The surface this antibody covers has two parts: a helix lined with acidic side chains, and neighboring strands and a loop that mix hydrophobic and charged residues. It belongs to a HicB family protein from Succinivibrio dextrinosolvens, a predicted nuclease of the RNase H fold.

The target sequence: MEKDNLLKYKNYIGSIEYNLKDKVLFGKFLFIDDLISYEGETLGDLEGNFKEAVDDYLQTCAEFGKKPQKSYRGSFNIRTTPLIHHRLSYYAKAKGVSLNRLITDIFNSYIENNQKNI

The starting antibody Fv: VH: EVQLVESGGGLVQPGGSLRLSCAASGFPANIPQMHWVRQAPGKGLEWVAAINSNYDKYYYADSVKGRFTISADTSKNTAYLQMNSLRAEDTAVYYCSRGFYGRFFAVWGQGTLVTVSS VL: DIQMTQSPSSLSASVGDRVTITCRASQDINEYLAWYQQKPGKAPKLLIYSATTLQSGVPSRFSGSRSGTDFTLTISSLQPEDFATYYCQQHRRRPPTFGQGTKVEIK

In silico complex, binder last:
């Protein structure tokens, strides 16, 4: 269970890992494609180095004209009408899928239909 | 356009000292982190030192530890490498570099030659 | 320190050839590897970082791949401007370390 062993800073999320073979605490940014890591000898060092890596990531993105990726876990809240909520729940049940699965399929369809990069 | 310009290289006798400078320009903000990487004539690349001024962190390769001192004046966007007790094996082109995400080298200066010879 | 071993040390190739350069890490570095190109008298130029991510402005004929601790730089169709020395560099752990280089020469 990897629940509460996460570092958080400026909306970035990082892992906390230990490898006896390497004898080091280390981690990486989670839920983004850019591959950024950090390490430390103590947990305090690791947290400091994570924050430094986040600040450096944001600054280097600005320096090179790169839009920084955001750390999205894929979980967010939606506020909608009772009618829409009821209708989507009905269609999910009729299709034999969870409401979450149905909504994800709808999101994918919208993205595909509005994608101009392909 | 972002640029790094090294200066301060030259001919020096063994046991002597030199101070290299790395002036940064074209960056949207002052850079807290800088690296020095060297290349002996006809040889490969060797990382030498790094500074992160925001966190008062200084890192040195074992081959130069105790002899070289990295520093920065972030208000002038300039990093320095003070090289003392120079040896023939320190003969190299010295590059400063801005590490992308602090770990790999996206921007390089033109290099400055240091020759340590009798 | 993590040792990086490149092979071959040099190779000769013709324009249009497919060129492959290999870099091996002495221990697991995940995908934290960069490739650089260097021409005589010039500074290195970043080609690839994170093993497979092409730096902005680098031609698509360059690609990187990983198999365990073995990393490969591939030039799909060699161009005249690609004759240079290539270096790998691990960016997993401090100190960053470089391979010894691979010189690509015109045949």

All structures and binding outcomes here come from computation, and none has been measured. Numbering runs sequentially along each chain rather than following an antibody scheme. Each design is compared with the parent, the best design so far.

## Design 1

What does heavy-chain R98S + R103Y do? It brings a large predicted loss. In the parent, R98 in CDR-H3 forms salt bridges with target D56 and E63, while R103 only grazes target S37 and E39. The variant cannot be placed reliably, so its contacts are unknown, but removing two positive charges beside an acidic surface is a plausible cause.

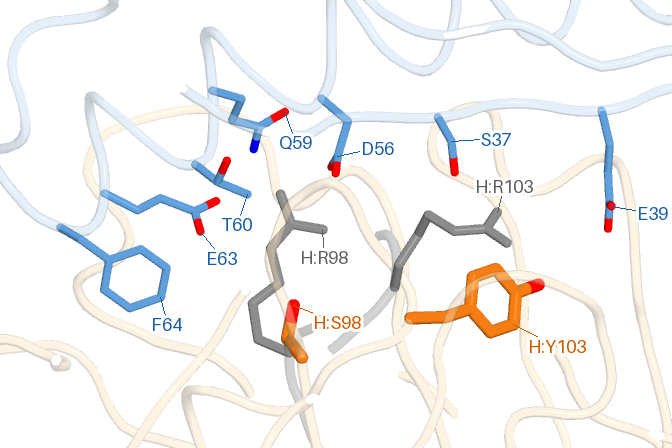
Heavy-chain R98S + R103Y laid onto the parent's pose near target E39, D56 and E63, with old side chains gray, new ones orange and target residues blue. The close-ups each come from a single predicted structure, whose polar contacts are dashed; the discussion ignores those that don't recur across predictions.

## Design 2

How does heavy-chain A29N + R98F fare? It is expected to reduce affinity sharply, again leaving no trustworthy pose. A29 only skims target Q59 in the parent, whereas R98 makes salt bridges that phenylalanine cannot. Both designs so far remove this arginine, which points to its charge without isolating it.

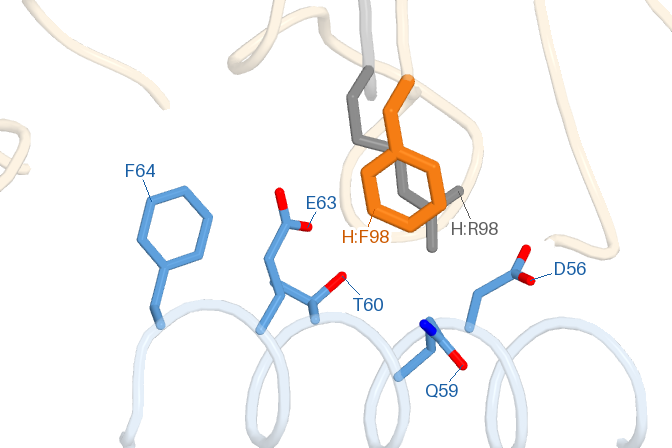
Heavy-chain R98F near target D56, E63 and F64.

## Design 3

What about heavy-chain A29I + light-chain R93H? Predicted affinity stays about level, and the parent stands. Light-chain position 93 exchanges a salt bridge with target D22 for a hydrogen bond to E39. Heavy-chain I29 finds no lasting contact, though nearby I31 gains packing against target D55 and Q59. The trades seem to cancel.

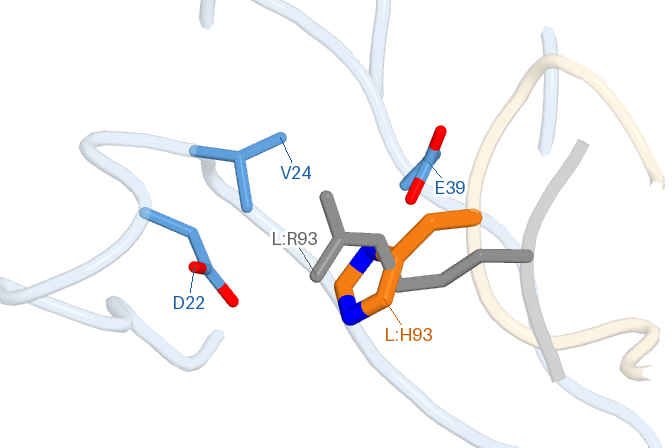
Light-chain R93H beside target D22, V24 and E39.

## Design 4

What follows from heavy-chain F100M + light-chain N30D? A predicted gain, and both replacements carry forward. Flexible M100 lies against target F64 and K66, where phenylalanine met T60 and F64. Light-chain N30 had no steady partner, but D30 forms a salt bridge with target K28, a positive spot on a largely acidic site.

Light-chain R94 also gains a salt bridge with target E39, while heavy-chain K57 loses one with E52. Either replacement could be responsible for the gain.

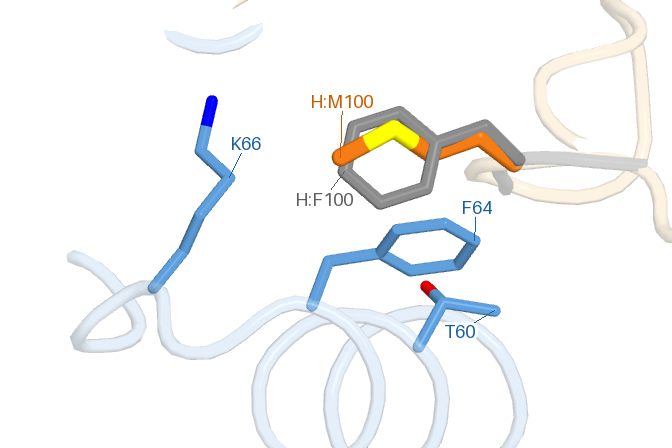
Heavy-chain F100M beside target T60, F64 and K66.

## Design 5

How does light-chain Y32F + R92L compare? It is predicted to stabilize the complex and becomes the parent. F32 keeps tyrosine's contacts with target L35, I36 and S37 and adds K28, suggesting that a less polar ring suits this patch. L92 gives up packing against target F26 but retains the backbone hydrogen bond to S37.

Heavy-chain R103 now also bonds to the backbone of target S37 and pairs with E39, so some benefit may be indirect.

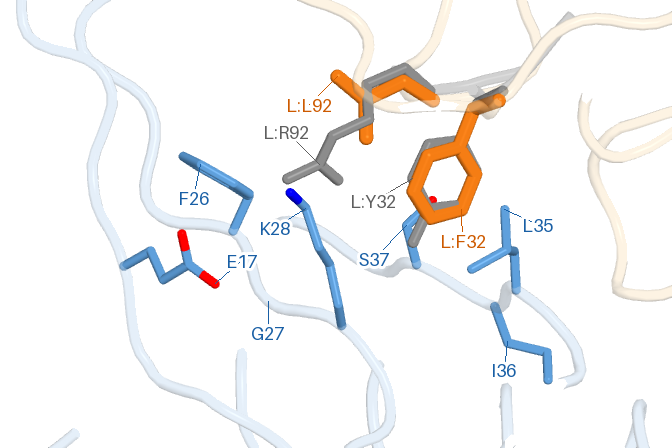
Light-chain Y32F + R92L near target F26, K28, L35 and S37.

## Design 6

Where does heavy-chain P32R + Q33V lead? To little predicted change, so neither is kept. R32 loses proline's packing against target Q59, and position 33 only brushes target D56 either way. A new hydrogen bond from heavy-chain R98 to target T60 may compensate.

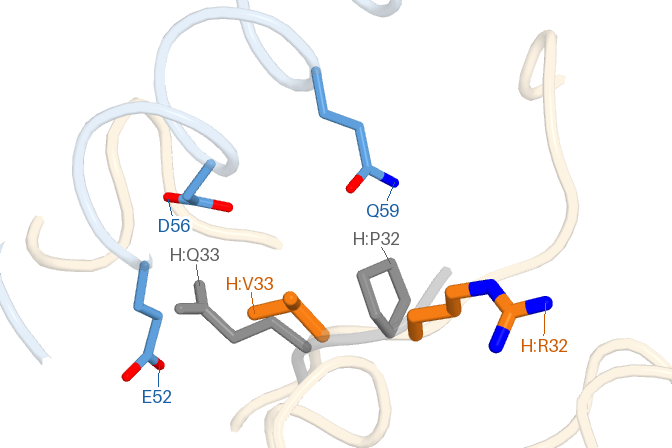
Heavy-chain P32R + Q33V near target E52, D56 and Q59.

## Design 7

What happens with heavy-chain N30Q + light-chain F32L + Y49F + S50T? The set is expected to reduce affinity and is dropped. Light-chain L32 reaches only target L35, where the ring also covered K28, I36 and S37. Heavy-chain Q30 and light-chain T50 preserve their predecessors' contacts, and light-chain Y49 was marginal already. The missing ring at position 32 is the likeliest cause.

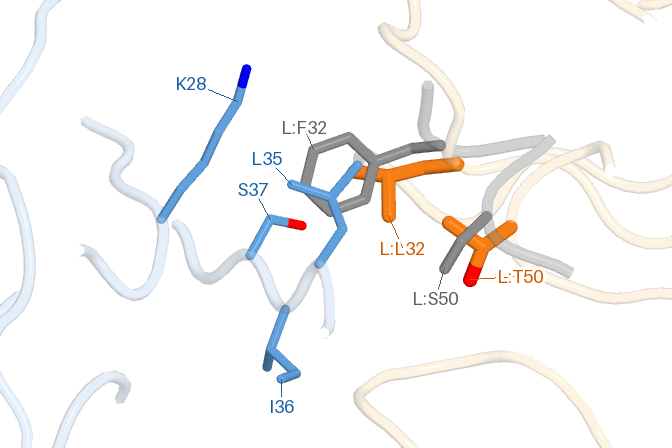
Light-chain F32L + S50T beside target K28, L35, I36 and S37.

## Design 8

What is the effect of heavy-chain A29S + Y101F? Predicted affinity hardly moves, and the parent stays. S29 sits at the fringe, near target Q59. F101 still rests against target I36, Y57 and T60, swapping D34 for K66, so the tyrosine hydroxyl appears dispensable.

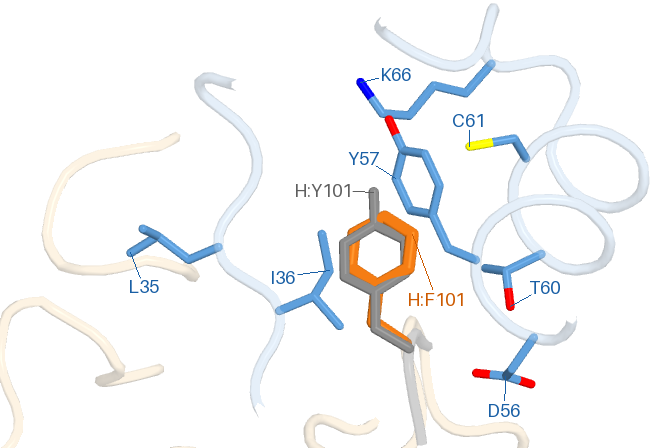
Heavy-chain Y101F among target I36, Y57, T60 and K66.

## Design 9

And heavy-chain Y55R + Y101V? This pair is predicted to destabilize the complex and is discarded. Y55 lay against target E52 and hydrogen-bonded to D55, yet R55 holds neither despite its complementary charge. The smaller V101 keeps target I36 and Y57 but trades D34 and T60 for A53 and D56. Heavy-chain R98 also loses its salt bridge with D56, so the cost may be shared.

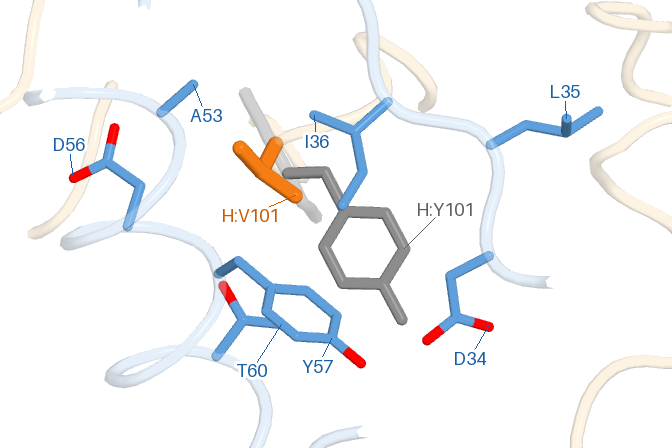
Heavy-chain Y101V among target I36, A53, D56 and Y57.

## Design 10

How does heavy-chain P28K + R103S + light-chain Q27Y + R94K turn out? It gives a predicted loss, leaving the parent in place. Heavy-chain K28 loses proline's packing against target E63, and S103 lets go of target S37 and E39. Light-chain Y27 preserves a hydrogen bond to target N19, but K94 scarcely reaches E39, which arginine held by a salt bridge and a backbone hydrogen bond. Stripping E39 of both arginine partners may be the problem.

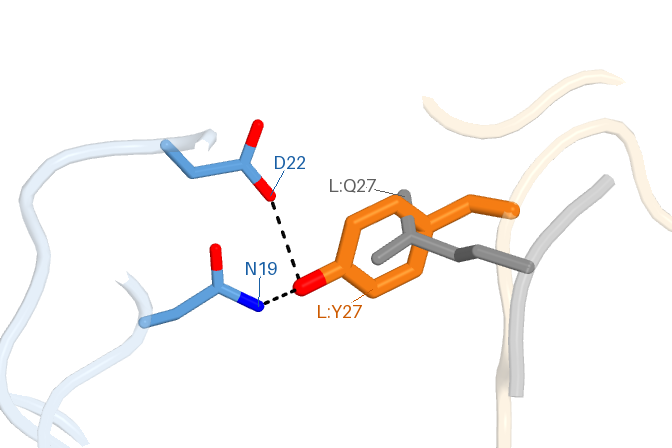
Light-chain Q27Y near target N19 and D22.

## Design 11

What comes of heavy-chain P32R + R103N? The prediction is essentially unchanged, and neither carries forward. R32 only grazes target Q59, where proline packed, and N103 loses arginine's bonds to target S37 and E39. Heavy-chain K57 regains its salt bridge with target E52, though neighboring hydrogen bonds disappear. R103 therefore looks replaceable, at least while light-chain R94 remains.

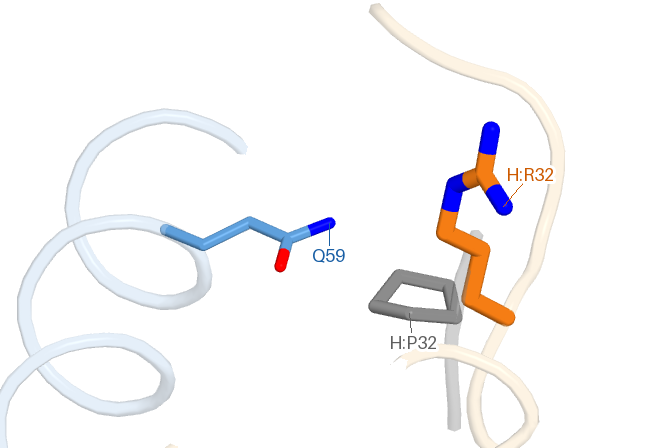
Heavy-chain P32R near target Q59.

## Design 12

What does heavy-chain P32L + Y55S bring? No clear predicted gain or loss, so the parent remains. L32 takes over proline's packing against target Q59. S55 hydrogen-bonds to target E52, in place of tyrosine's packing there and its bond to D55. Heavy-chain position 55 apparently does not require a ring.

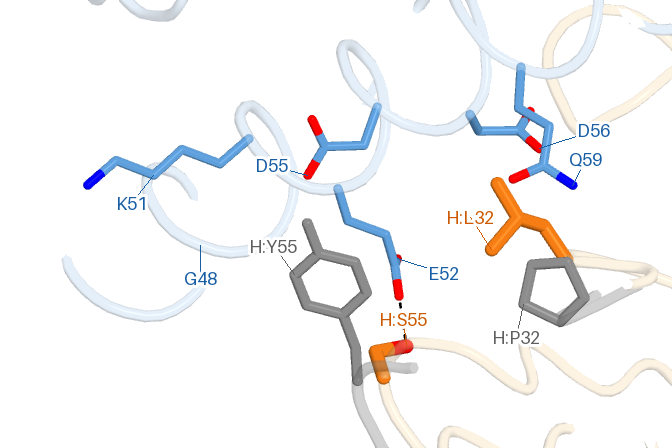
Heavy-chain P32L + Y55S near target E52, D55 and Q59.

## Design 13

How does heavy-chain Y101F + G102S + light-chain H91F + R93Y fare? It is expected to enhance affinity and becomes the parent. Light-chain Y93 spreads across target N19, D22, V24, F26 and E39, replacing arginine's salt bridge to D22 with a hydrogen bond. Light-chain F91 meets target L35 and bonds through its backbone to S37, which histidine only skimmed.

Heavy-chain S102 hydrogen-bonds to the backbone of target L35, whereas glycine bonded to D56, and F101 trades target T60 for K66. Since Y101F was part of a neutral design earlier, the other replacements seem likelier contributors, though none is isolated.

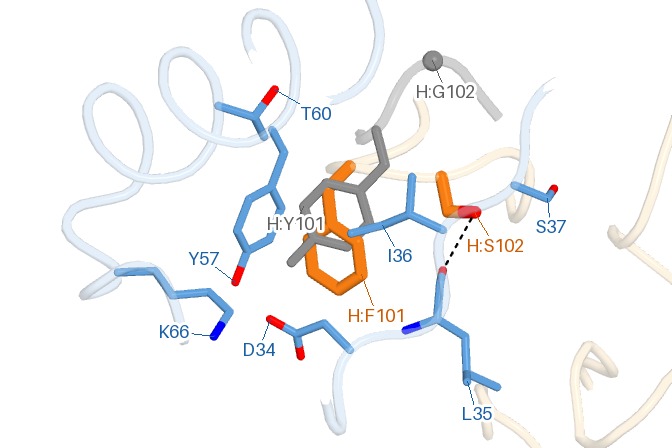
Heavy-chain Y101F + G102S near target D34, L35, I36, Y57 and K66.

## Design 14

What about heavy-chain N54I + Y55L + R98Q + light-chain L92I? The result is a predicted loss, and the set is not kept. Heavy-chain Q98 forfeits the salt bridge with target E63, and I54 can only rest against Q59, where asparagine hydrogen-bonded. Heavy-chain L55 still meets target E52, while light-chain I92 keeps target F26 and S37 but loses K28. The missing polar bonds are a reasonable explanation, again implicating R98.

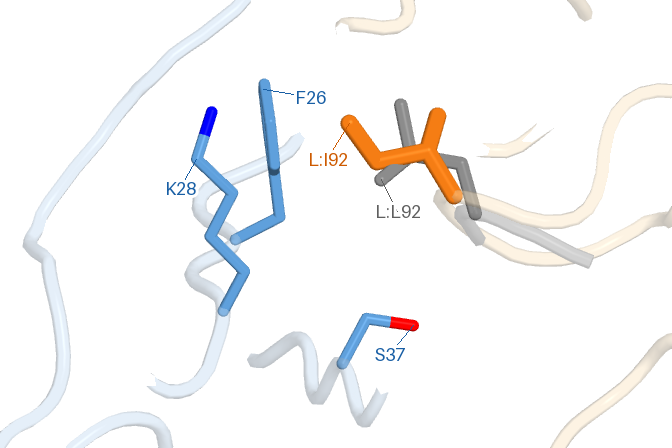
Light-chain L92I beside target F26, K28 and S37.

## What the predictions favor

Design 13 is the best overall, with a large predicted gain over the start and a confidently modelled interface. It carries heavy-chain F100M + Y101F + G102S and light-chain N30D + Y32F + H91F + R92L + R93Y.

Its sequence: VH: EVQLVESGGGLVQPGGSLRLSCAASGFPANIPQMHWVRQAPGKGLEWVAAINSNYDKYYYADSVKGRFTISADTSKNTAYLQMNSLRAEDTAVYYCSRGMFSRFFAVWGQGTLVTVSS VL: DIQMTQSPSSLSASVGDRVTITCRASQDIDEFLAWYQQKPGKAPKLLIYSATTLQSGVPSRFSGSRSGTDFTLTISSLQPEDFATYYCQQFLYRPPTFGQGTKVEIK

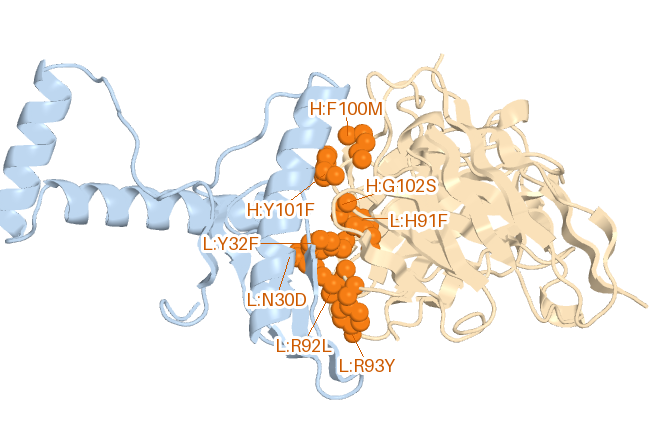
The final complex, with the target pale blue, the antibody pale orange and side chains that differ from the start as orange spheres.

Along the target's helix, the predictions favor charged and polar partners: heavy-chain R98 for E63, K57 for E52 and N54 for Q59. Beside them, heavy-chain M100 covers target F64, an aromatic ring at 101 meets I36 and Y57, and a small serine at 102 bonds to the loop's backbone.

Across the strands and loop, they favor aromatic rings at light-chain 32, 91 and 93, with light-chain D30 opposite target K28 and R94 opposite E39. Heavy-chain 29 and 32 look more tolerant.

Because every replacement came with others, the cautions are inferences. The predictions argue against removing heavy-chain R98, shrinking the rings at light-chain 32 or heavy-chain 101, and leaving target E39 without an arginine partner.